Target: Crp/Fnr family transcriptional regulator, from Zhongshania
Target sequence: MIDLLQHGSPSLIDLISDELWRQLQAIGTVERYQDGQMIHLRGDEKPGITVVLDGRVMIGLQGSEGTFLTSSVMGRGQCFGEFTLFAGLPRTHDISAIGETQVLQIKGKPFLALFNAEPSLSHALLTINVYRTHGLLEFLDDLRRLSLPVHVAKFLLSMSESASNKKEIQCNQEVLAFNFGVSRISIGKALKKLEATGLIEVGYGKIAITDHPQLRRWVEQRCPVSALRASRVNSTSQ
Starting binder: SRTEEKAEDLRQFFAVLAASASGRSVSEIGDAELPPEAIVEAFRKLDPERQRFYAREFIRLSADLRS

Predicted structure:
């Protein structure tokens, strides 16, 4: 699954006690959605926290001709919407259901009351947001320091790992171009370079990893560790 | 750029958090990579009031980059 926004962050449900989870369920409302139905639109004035109960959601922006430009997929126990409460923003993304999906919608005031009363909730939200932010910072560093083919390969590895090591990744080149902030032509050229290595095969709307351990080694050999440390500017040297 | 400035602010926040949890200055934080696990472990060492403060402030600060 494509993942620019959550970066393997743990789920909220896994980070809190059963007791706290029951309290969240008691203050929230279950909403049910059919496949492809929009849960939120970017800009919605709907402050609160949303937790996926069953099914999955795509997070991103609606593109042209019915295309959804997916930046992340979130499943059971994962949450979003915290910026509506802690940064005063409207909903930041379009959110669409994948298959039959249930979410818990928790309004802002009840959530904040519980957040202020329960230290473990602050730990859970910090943990989730540290993983998401750290992953994005690494992605931004990679944009500056890696060639596009190497960065795309690294991203494909990350997607295959969250897909339980499946050899085939469902992803189209427009979605990649959107997330990398480059033209579709640039993505196409990067994929052709990768395909020439024999480590991937490019199909319509999908990319197959031919040899997962070899692709990992290929990427690791081209990811300069010292360049990452230099991008942290004024890192203490010993 | 504005994106680079916000990214640097968040990296500085991570360094401040790690320094606060260890009793070291920000300059004493070494070249060691700050993976998300290490940042969370540093946070766990803080008292509950500081945990709530840092969680609230971190989410607020990260919004411009992640939204």
């Amino acid at each position: 699954m494509i993942d620019l926004l959550q970066h393997g962050s743990p789920s909220l449900i896994d980070l809190i006690s059963d007791e706290l989870w029951r309290q969240l369920q008691a203050i929230g409302t279950v909403e049910r959605y059919q496949d492809g139905q929009m849960i939120h639109l970017r800009g919605d004035e709907k402050p609160g926290i949303t937790v996926v109960l069953d099914g999955r959601v795509m997070i991103g922006l609606q593109g042209s001709e019915g295309t959804f430009l997916t930046s992340s997929v979130m499943g059971r126990g994962q949450c979003f919407g915290e910026f509506t409460l802690f940064a005063g923003l409207p909903r930041t993304h379009d959110i669409s259901a994948i298959g039959e999906t249930q979410v818990l919608q928790i309004k802002g005031k009840p959530f904040l009351a519980l957040f202020n009363a329960e230290p473990s909730l602050s730990h859970a939200l910090l943990t989730i947001n540290v993983y998401r932010t750290h992953g994005l910072l690494e992605f931004l560093d990679d944009l500056r320091r890696l060639s596009l083919p190497v960065h795309v390969a690294k991203f494909l590895l990350s997607m295959s790992e969250s897909a339980s090591n499946k050899k085939e990744i469902q992803c189209n080149q427009e979605v990649l171009a959107f997330n990398f902030g480059v033209s579709r032509i640039s993505i196409g050229k990067a994929l052709k370079k990768l395909e020439a290595t024999g480590l991937i095969e490019v199909g319509y709307g999908k990319i197959a990893i031919t040899d997962h351990p070899q692709l990992r080694r290929w990427v690791e050999q081209r990811c300069p560790v010292s360049a990452l440390r230099a991008s942290r500017v004024n890192s203490t040297s010993q | 750029s504005r994106t680079e400035e916000k990214a640097e602010d968040l990296r500085q926040f991570f360094a401040v958090l790690a320094a606060s949890a260890s009793g070291r200055s920000v300059s004493e934080i070494g070249d060691a990579e700050l993976p998300p696990e290490a940042i969370v472990e540093a946070f766990r060492k803080l008292d509950p009031e500081r945990q709530r403060f840092y969680a609230r402030e971190f989410i607020r600060l990260s919004a411009d980059l992640r939204s």

Nothing here was tested in a laboratory: the structures, and every effect on binding, are a model's predictions.

## Mutant 1: R52Y/R56Y/A63Q

Start with three swaps on the binder's helix 3, the starting design being the reference. Say whether R52Y/R56Y/A63Q raises predicted binding.

Result: It doesn't; predicted binding falls by a large margin, and the reference stands. Tyr52 still packs against the target's Phe115 and adds a hydrogen bond to its Asn116. Tyr56 keeps Phe86 but loses Phe115 and a hydrogen bond to Asn116. Gln63 spreads from Phe83 onto Ala87 and Leu89. Elsewhere, the binder's Pro48 loses Pro119 and its Arg66 loses Thr133. Two positive charges disappear and a small residue becomes a larger one; either might be costly, but the swaps came together and can't be separated.

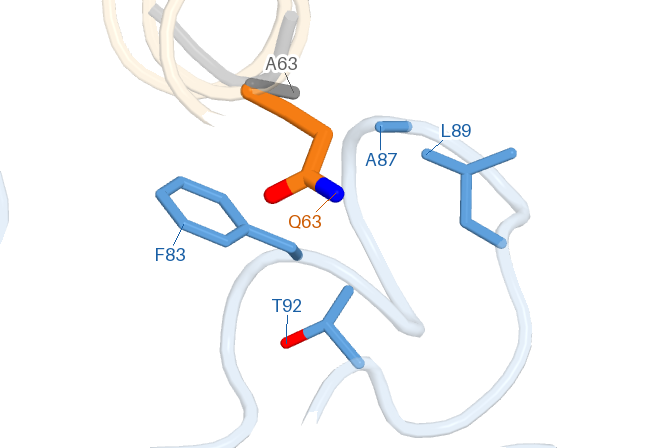
Close-up of A63Q, with the old side chain gray, the new one orange, and the target's Phe83, Ala87, Leu89 and Thr92 blue. Here and below, any dashes link polar atoms that lie close in one sampled model; only those that persist from model to model count as bonds in the text.

## Mutant 2: F58L

Phe58, on helix 3, packs against the target's Leu126, Asn129, Val130 and Thr133. Would F58L likely compromise the hold of the binder on the target?

Result: Unlikely; the hold is predicted to tighten, so F58L is carried forward into the reference. Leu58 keeps Leu126, Asn129 and Val130 and gives up only Thr133. Around it, the binder's Ser62 gains a hydrogen bond to Thr133 and packs on Phe83, while Leu10 reaches Leu137. Arg66 loses its salt bridge with Glu82 and its hydrogen bond to Asn129, but no longer sits near the like charge of Arg132. Perhaps the smaller, still greasy leucine simply fits this patch with less crowding.

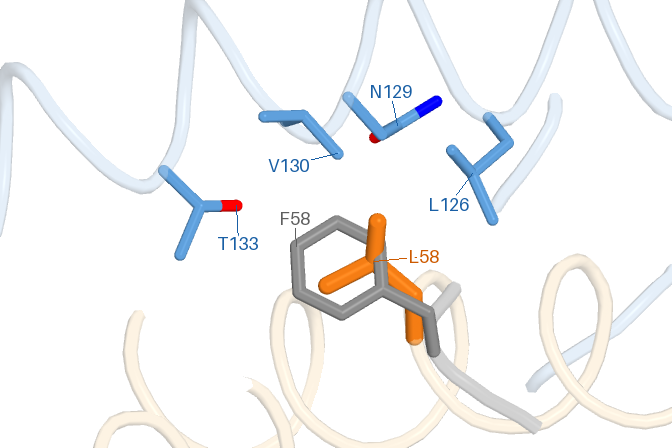
Close-up of F58L beside the target's Leu126, Asn129, Val130 and Thr133.

## Mutant 3: L10G/P48L/Q51S

Leu10 sits on helix 1; Pro48 and Gln51 are on helix 3. Does L10G/P48L/Q51S favour predicted binding or disfavour it?

Result: Disfavours it, strongly, so the reference is unchanged. Leu10 packs on the target's Thr133 and Leu137; Gly10 only grazes Leu137. Leu48 keeps Pro119, and Ser51 gains a hydrogen bond to Ser122 and packing on His123. The binder also settles in a shifted position, losing Arg44's hydrogen bond to His123, Ser62's to Thr133, and Leu65's packing on Leu140. Glycine has no side chain to bury, which may account for part of the loss, though the swaps weren't tried singly.

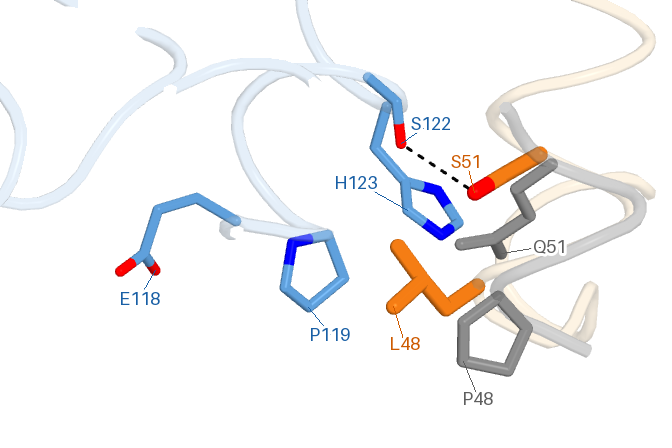
Close-up of P48L and Q51S beside the target's Glu118, Pro119, Ser122 and His123.

## Mutant 4: A7V/F43S/L58F

This mutant changes helices 1, 2 and 3 in turn, and returns position 58 to phenylalanine. Say whether A7V/F43S/L58F raises predicted binding.

Result: It doesn't; it lowers it, and the reference stays. Val7 gains packing on the target's Leu137, and Phe58 touches Thr133 again. Phe43, however, packs on Ser122, His123 and Leu126, whereas Ser43 has only a hydrogen bond to His123. The binder's Glu4 also loses its salt bridge with Arg144, and Leu34 its backbone hydrogen bond to His134. Small, polar serine is a poor stand-in for phenylalanine against Leu126, a likely part of the cost, but the swaps remain entangled.

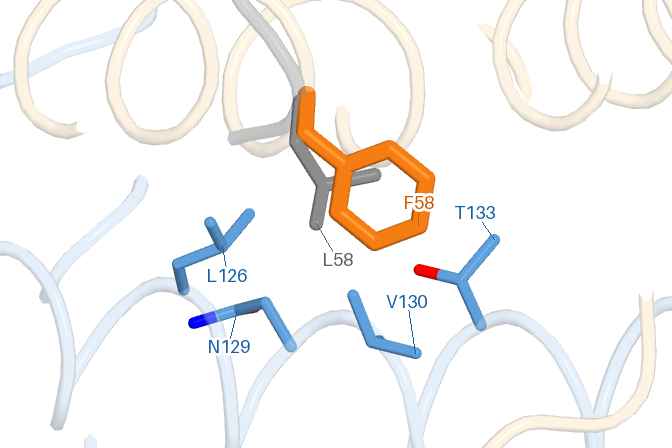
Close-up of L58F beside the target's Leu126, Asn129, Val130 and Thr133.

## Mutant 5: R60K

Arg60 lies on helix 3, at the margin of the interface. Would R60K likely compromise the hold of the binder on the target?

Result: Unlikely; the hold is predicted to stay about the same, and the swap is not adopted. Arginine and lysine alike make only slight contact with the target's Phe86 and Ala87. The positive charge is kept too, so little changes for the target to notice.

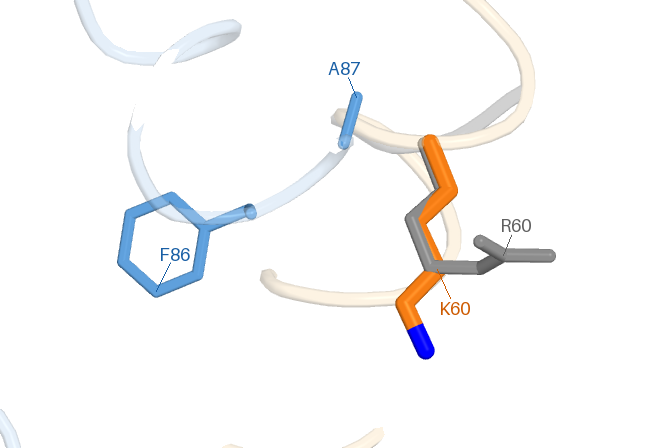
Close-up of R60K beside the target's Phe86 and Ala87.

## Mutant 6: R44Q

Arg44, on helix 2, faces the target's His123. Does R44Q favour predicted binding or disfavour it?

Result: Neither, it seems; the prediction is about level, and the reference keeps Arg44. Both side chains hydrogen-bond to His123 and pack on it. Glutamine is polar but uncharged, which suggests that a positive charge isn't essential here.

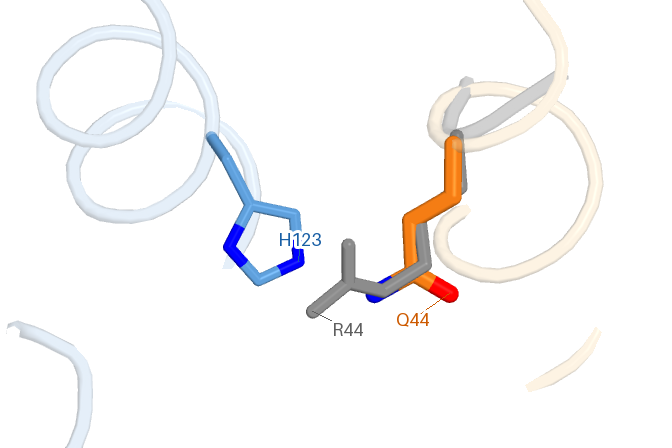
Close-up of R44Q beside the target's His123.

## Mutant 7: S62M

Ser62, on helix 3, packs on the target's Phe83 and hydrogen-bonds to Thr133. Say whether S62M raises predicted binding.

Result: It doesn't; predicted binding is flat, and the swap is left out. Met62 gives up the hydrogen bond but packs on Phe83, Arg132 and Thr133. Leu34's backbone hydrogen bond to His134 is lost as well. Methionine's extra nonpolar surface may roughly offset the missing polar contacts.

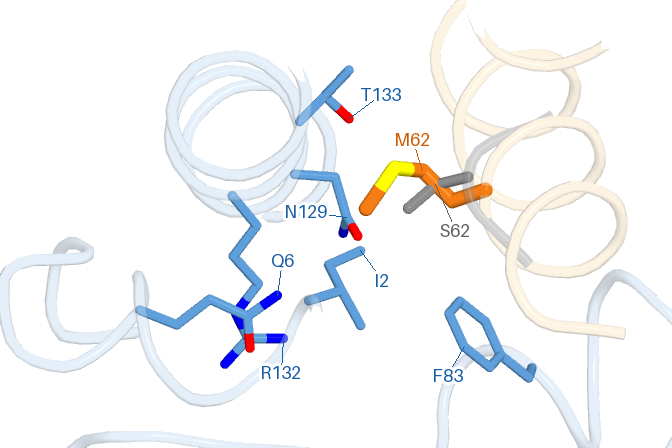
Close-up of S62M beside the target's Ile2, Gln6, Phe83, Asn129, Arg132 and Thr133.

## Mutant 8: R52L

Position 52, on helix 3, is now changed alone. Would R52L likely compromise the hold of the binder on the target?

Result: Yes, the model expects a weaker hold, and Arg52 stays in the reference. Arg52 packs on the target's Phe115 and Asn116; Leu52 retains only Phe115. The binder's Glu4 also loses its salt bridge with Arg144. Leucine is uncharged, and the missing positive charge may matter.

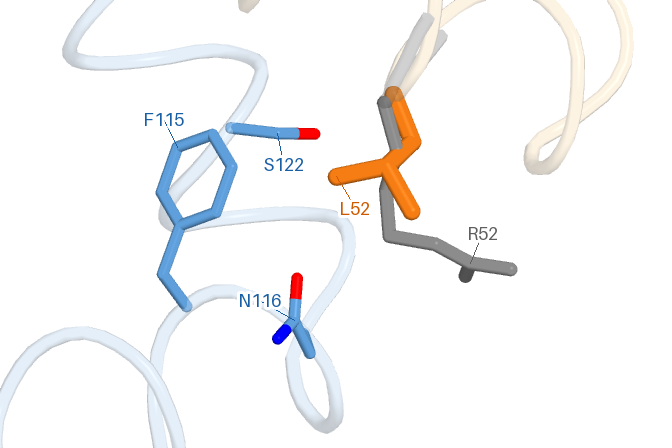
Close-up of R52L beside the target's Phe115, Asn116 and Ser122.

## Mutant 9: R52Y

The same position now takes an aromatic residue. Does R52Y favour predicted binding or disfavour it?

Result: Disfavours it, so the reference keeps Arg52. Yet Tyr52 packs on both of the target's residues, Phe115 and Asn116, and adds a hydrogen bond to Asn116. The one listed loss is Pro48's packing on Pro119. The local contacts don't explain the drop; as with leucine, the lost positive charge is a possible cause.

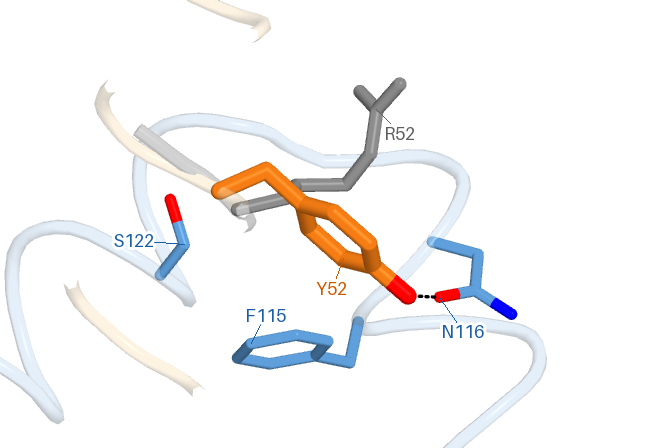
Close-up of R52Y beside the target's Phe115, Asn116 and Ser122.

## Mutant 10: A63P

Ala63 sits within helix 3, against the target's Phe83. Say whether A63P raises predicted binding.

Result: It doesn't; it lowers it by a large margin, and Ala63 remains. Pro63 still packs on Phe83, but its neighbours suffer: Ser62 loses both Phe83 and its hydrogen bond to Thr133, and Arg66 loses Phe83. Proline tends to disrupt a helix, which probably explains why the damage spreads.

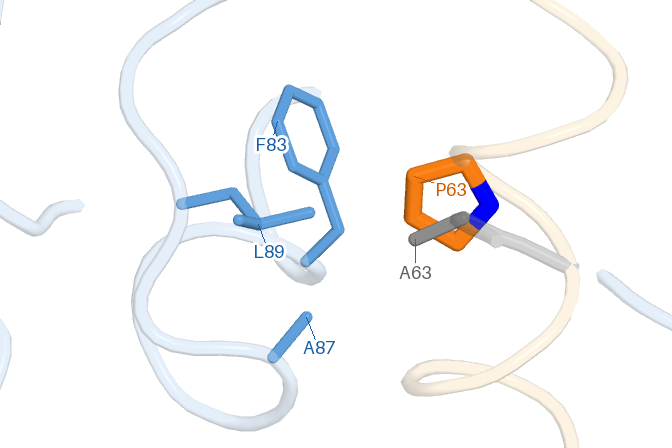
Close-up of A63P beside the target's Phe83, Ala87 and Leu89.

## Mutant 11: R66L

Arg66 is near the end of helix 3. Would R66L likely compromise the hold of the binder on the target?

Result: Unlikely; the hold is predicted to stay about the same, and the reference is unchanged. Both side chains pack on the target's Phe83 and Leu136. Arginine's side chain also hydrogen-bonds to the backbone of Arg132, which leucine cannot do. Leucine's nonpolar character may make up for that.

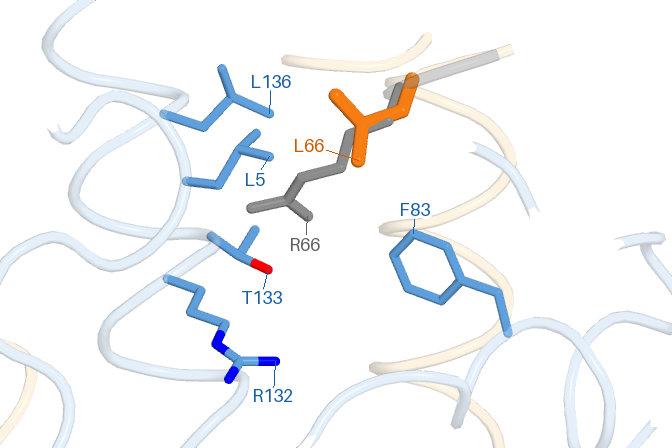
Close-up of R66L beside the target's Leu5, Phe83, Arg132, Thr133 and Leu136.

## Mutant 12: P35Y/P48S/A55Q

Pro35 is in a loop; Pro48 and Ala55 are on helix 3. Does P35Y/P48S/A55Q favour predicted binding or disfavour it?

Result: Disfavours it, and none of the three is kept. Pro35's faint contacts with the target's His134, Ser231 and Arg232 vanish with tyrosine. Ser48 merely brushes Pro119, where proline packs. Gln55 trades Ser122 for Leu125 and gains a hydrogen bond to the backbone of Leu126, while Arg56 loses Phe115. Serine offers less nonpolar surface than proline, a plausible contributor, but the trio can't be untangled.

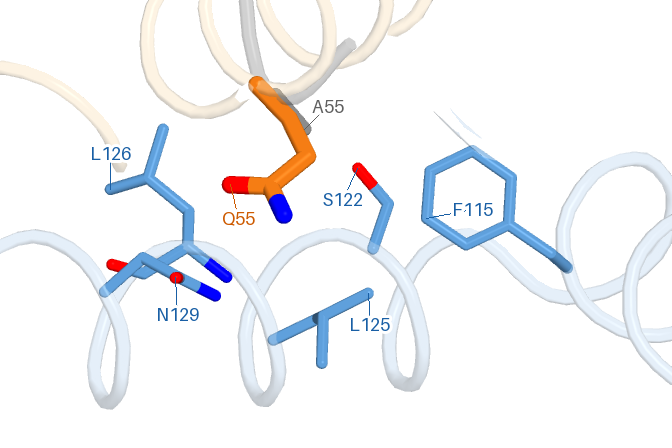
Close-up of A55Q beside the target's Phe115, Ser122, Leu125, Leu126 and Asn129.

## Mutant 13: R52E

Position 52 now receives a negative charge. Say whether R52E raises predicted binding.

Result: It doesn't; it lowers it, and Arg52 stays. Glu52 keeps the target's Phe115 but loses Asn116. A new salt bridge between the binder's Glu33 and the target's Arg229 doesn't rescue the prediction. Reversing the charge fits the suspicion that a positive one helps here.

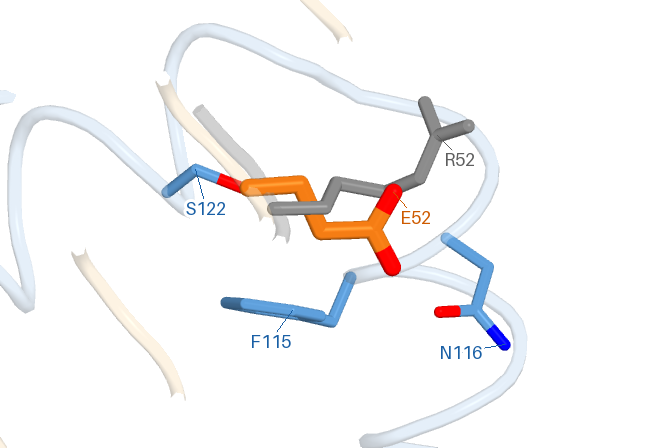
Close-up of R52E beside the target's Phe115, Asn116 and Ser122.

## Mutant 14: R11K

Arg11, on helix 1, lightly touches the target's Leu137 and Asp141 in the reference. Would R11K likely compromise the hold of the binder on the target?

Result: Unlikely; the hold is predicted to stay about the same, and arginine remains. Lys11 forms a salt bridge with Asp141, but this brings no predicted gain. Both residues carry the positive charge that suits an acidic partner.

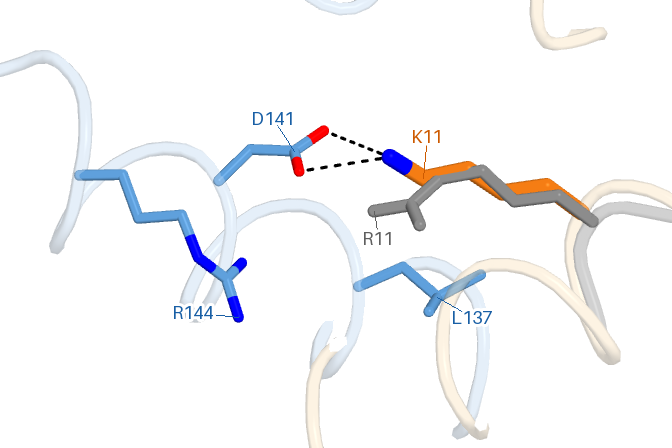
Close-up of R11K beside the target's Leu137, Asp141 and Arg144.

## Mutant 15: E33D/V40I/R44E

Glu33 is in a loop, while Val40 and Arg44 are on helix 2. Does E33D/V40I/R44E favour predicted binding or disfavour it?

Result: Favours it, and all three swaps join F58L in the reference. Asp33 loses Glu33's packing on the target's Leu228. Ile40 keeps Thr127 and exchanges Val130 for Tyr131. Glu44 retains both the hydrogen bond to His123 and the packing on it. Isoleucine's slightly larger nonpolar side chain may help, but the contacts don't show which swap matters.

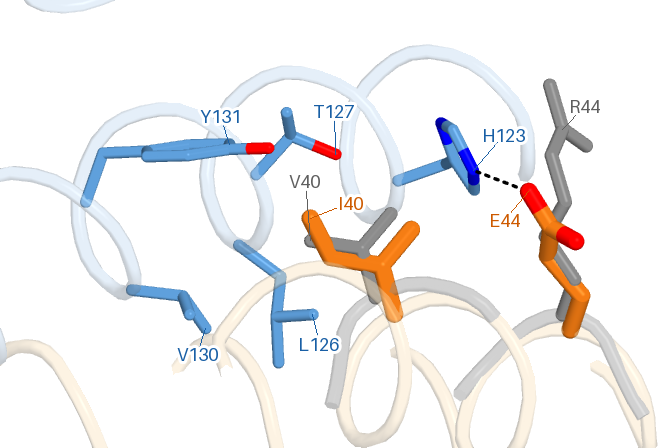
Close-up of V40I and R44E beside the target's His123, Leu126, Thr127, Val130 and Tyr131.

## Mutant 16: I59F

Ile59, on helix 3, packs on the target's Glu82, Phe83, Phe86, Leu125 and Asn129. Say whether I59F raises predicted binding.

Result: It doesn't; it lowers it, and Ile59 stays. Phe59 gains Phe115 but loses Glu82 and Phe83, and the binder's Ala55 loses Ser122. The bulkier aromatic ring probably fits this well-filled spot less neatly.

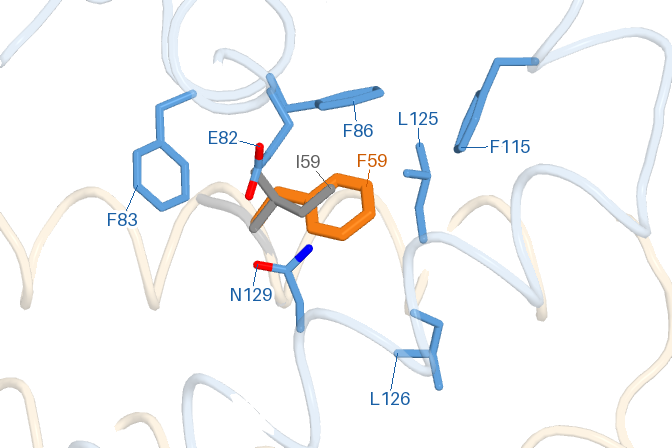
Close-up of I59F beside the target's Glu82, Phe83, Phe86, Phe115, Leu125, Leu126 and Asn129.

## Mutant 17: P35T/P48Y/Q51I

Here the loop residue 35 changes along with positions 48 and 51 on helix 3. Would P35T/P48Y/Q51I likely compromise the hold of the binder on the target?

Result: Yes, the predicted hold weakens, and the reference stands. Thr35 only skims the target's His134. Tyr48 keeps Pro119 and adds a hydrogen bond to the backbone of Asn116; Ile51 packs on Ser122 and His123, where glutamine made slight contact. Against these gains, Phe43 and Ala55 both lose Ser122. The contacts don't clearly explain the drop, nor which swap causes it.

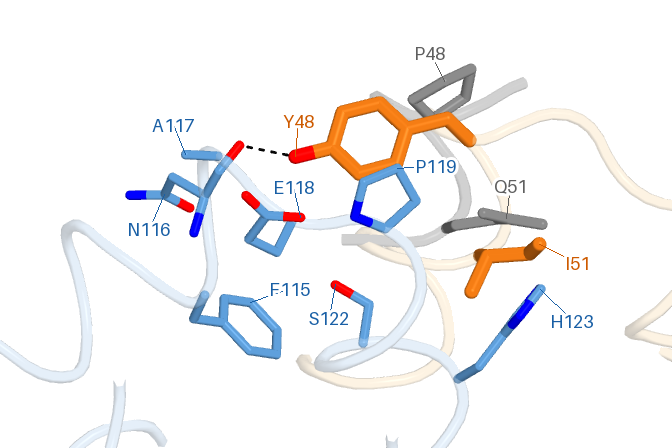
Close-up of P48Y and Q51I beside the target's Phe115, Asn116, Ala117, Glu118, Pro119, Ser122 and His123.

## The final design

The overall best is therefore the reference carrying F58L/E33D/V40I/R44E, predicted to bind far better than the starting design.

Final binder: SRTEEKAEDLRQFFAVLAASASGRSVSEIGDADLPPEAIIEAFEKLDPERQRFYARELIRLSADLRS

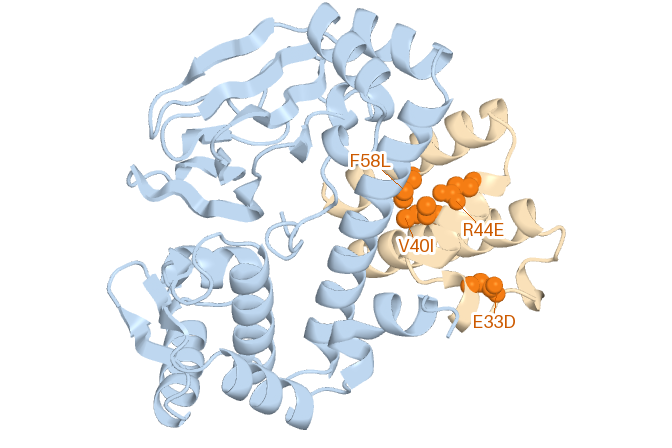
The whole final complex, with the target pale blue, the binder pale orange, and side chains that differ from the start shown as orange spheres.

## What this target wants from a binder

The predictions favor a nonpolar core that fits without crowding. Leucine at 58 does better than phenylalanine against the target's Leu126, Asn129 and Val130, and isoleucine at 59 does better than phenylalanine. Phe43 and Leu10 also look worth keeping, though each was replaced only in company.

Position 52 favors arginine beside Phe115 and Asn116: leucine, tyrosine and glutamate each lower the prediction alone. Lysine there is untried. At 63, keep a small residue that suits a helix; proline is strongly disfavoured, while glutamine failed only as part of a group. Pro48, against Pro119, is best left alone, since leucine, serine and tyrosine all appeared in weaker mutants, though never singly.

Other positions are forgiving. Position 11 accepts arginine or lysine near Asp141, and R60K, S62M and R66L change little. Facing His123, position 44 accepts glutamine, and glutamate belongs to an improving trio. Isoleucine at 40 shares that credit, so its own value remains uncertain.

Above all, avoid judging a swap by its new contacts alone: R52Y gains a hydrogen bond and still scores as a weaker binder in the model.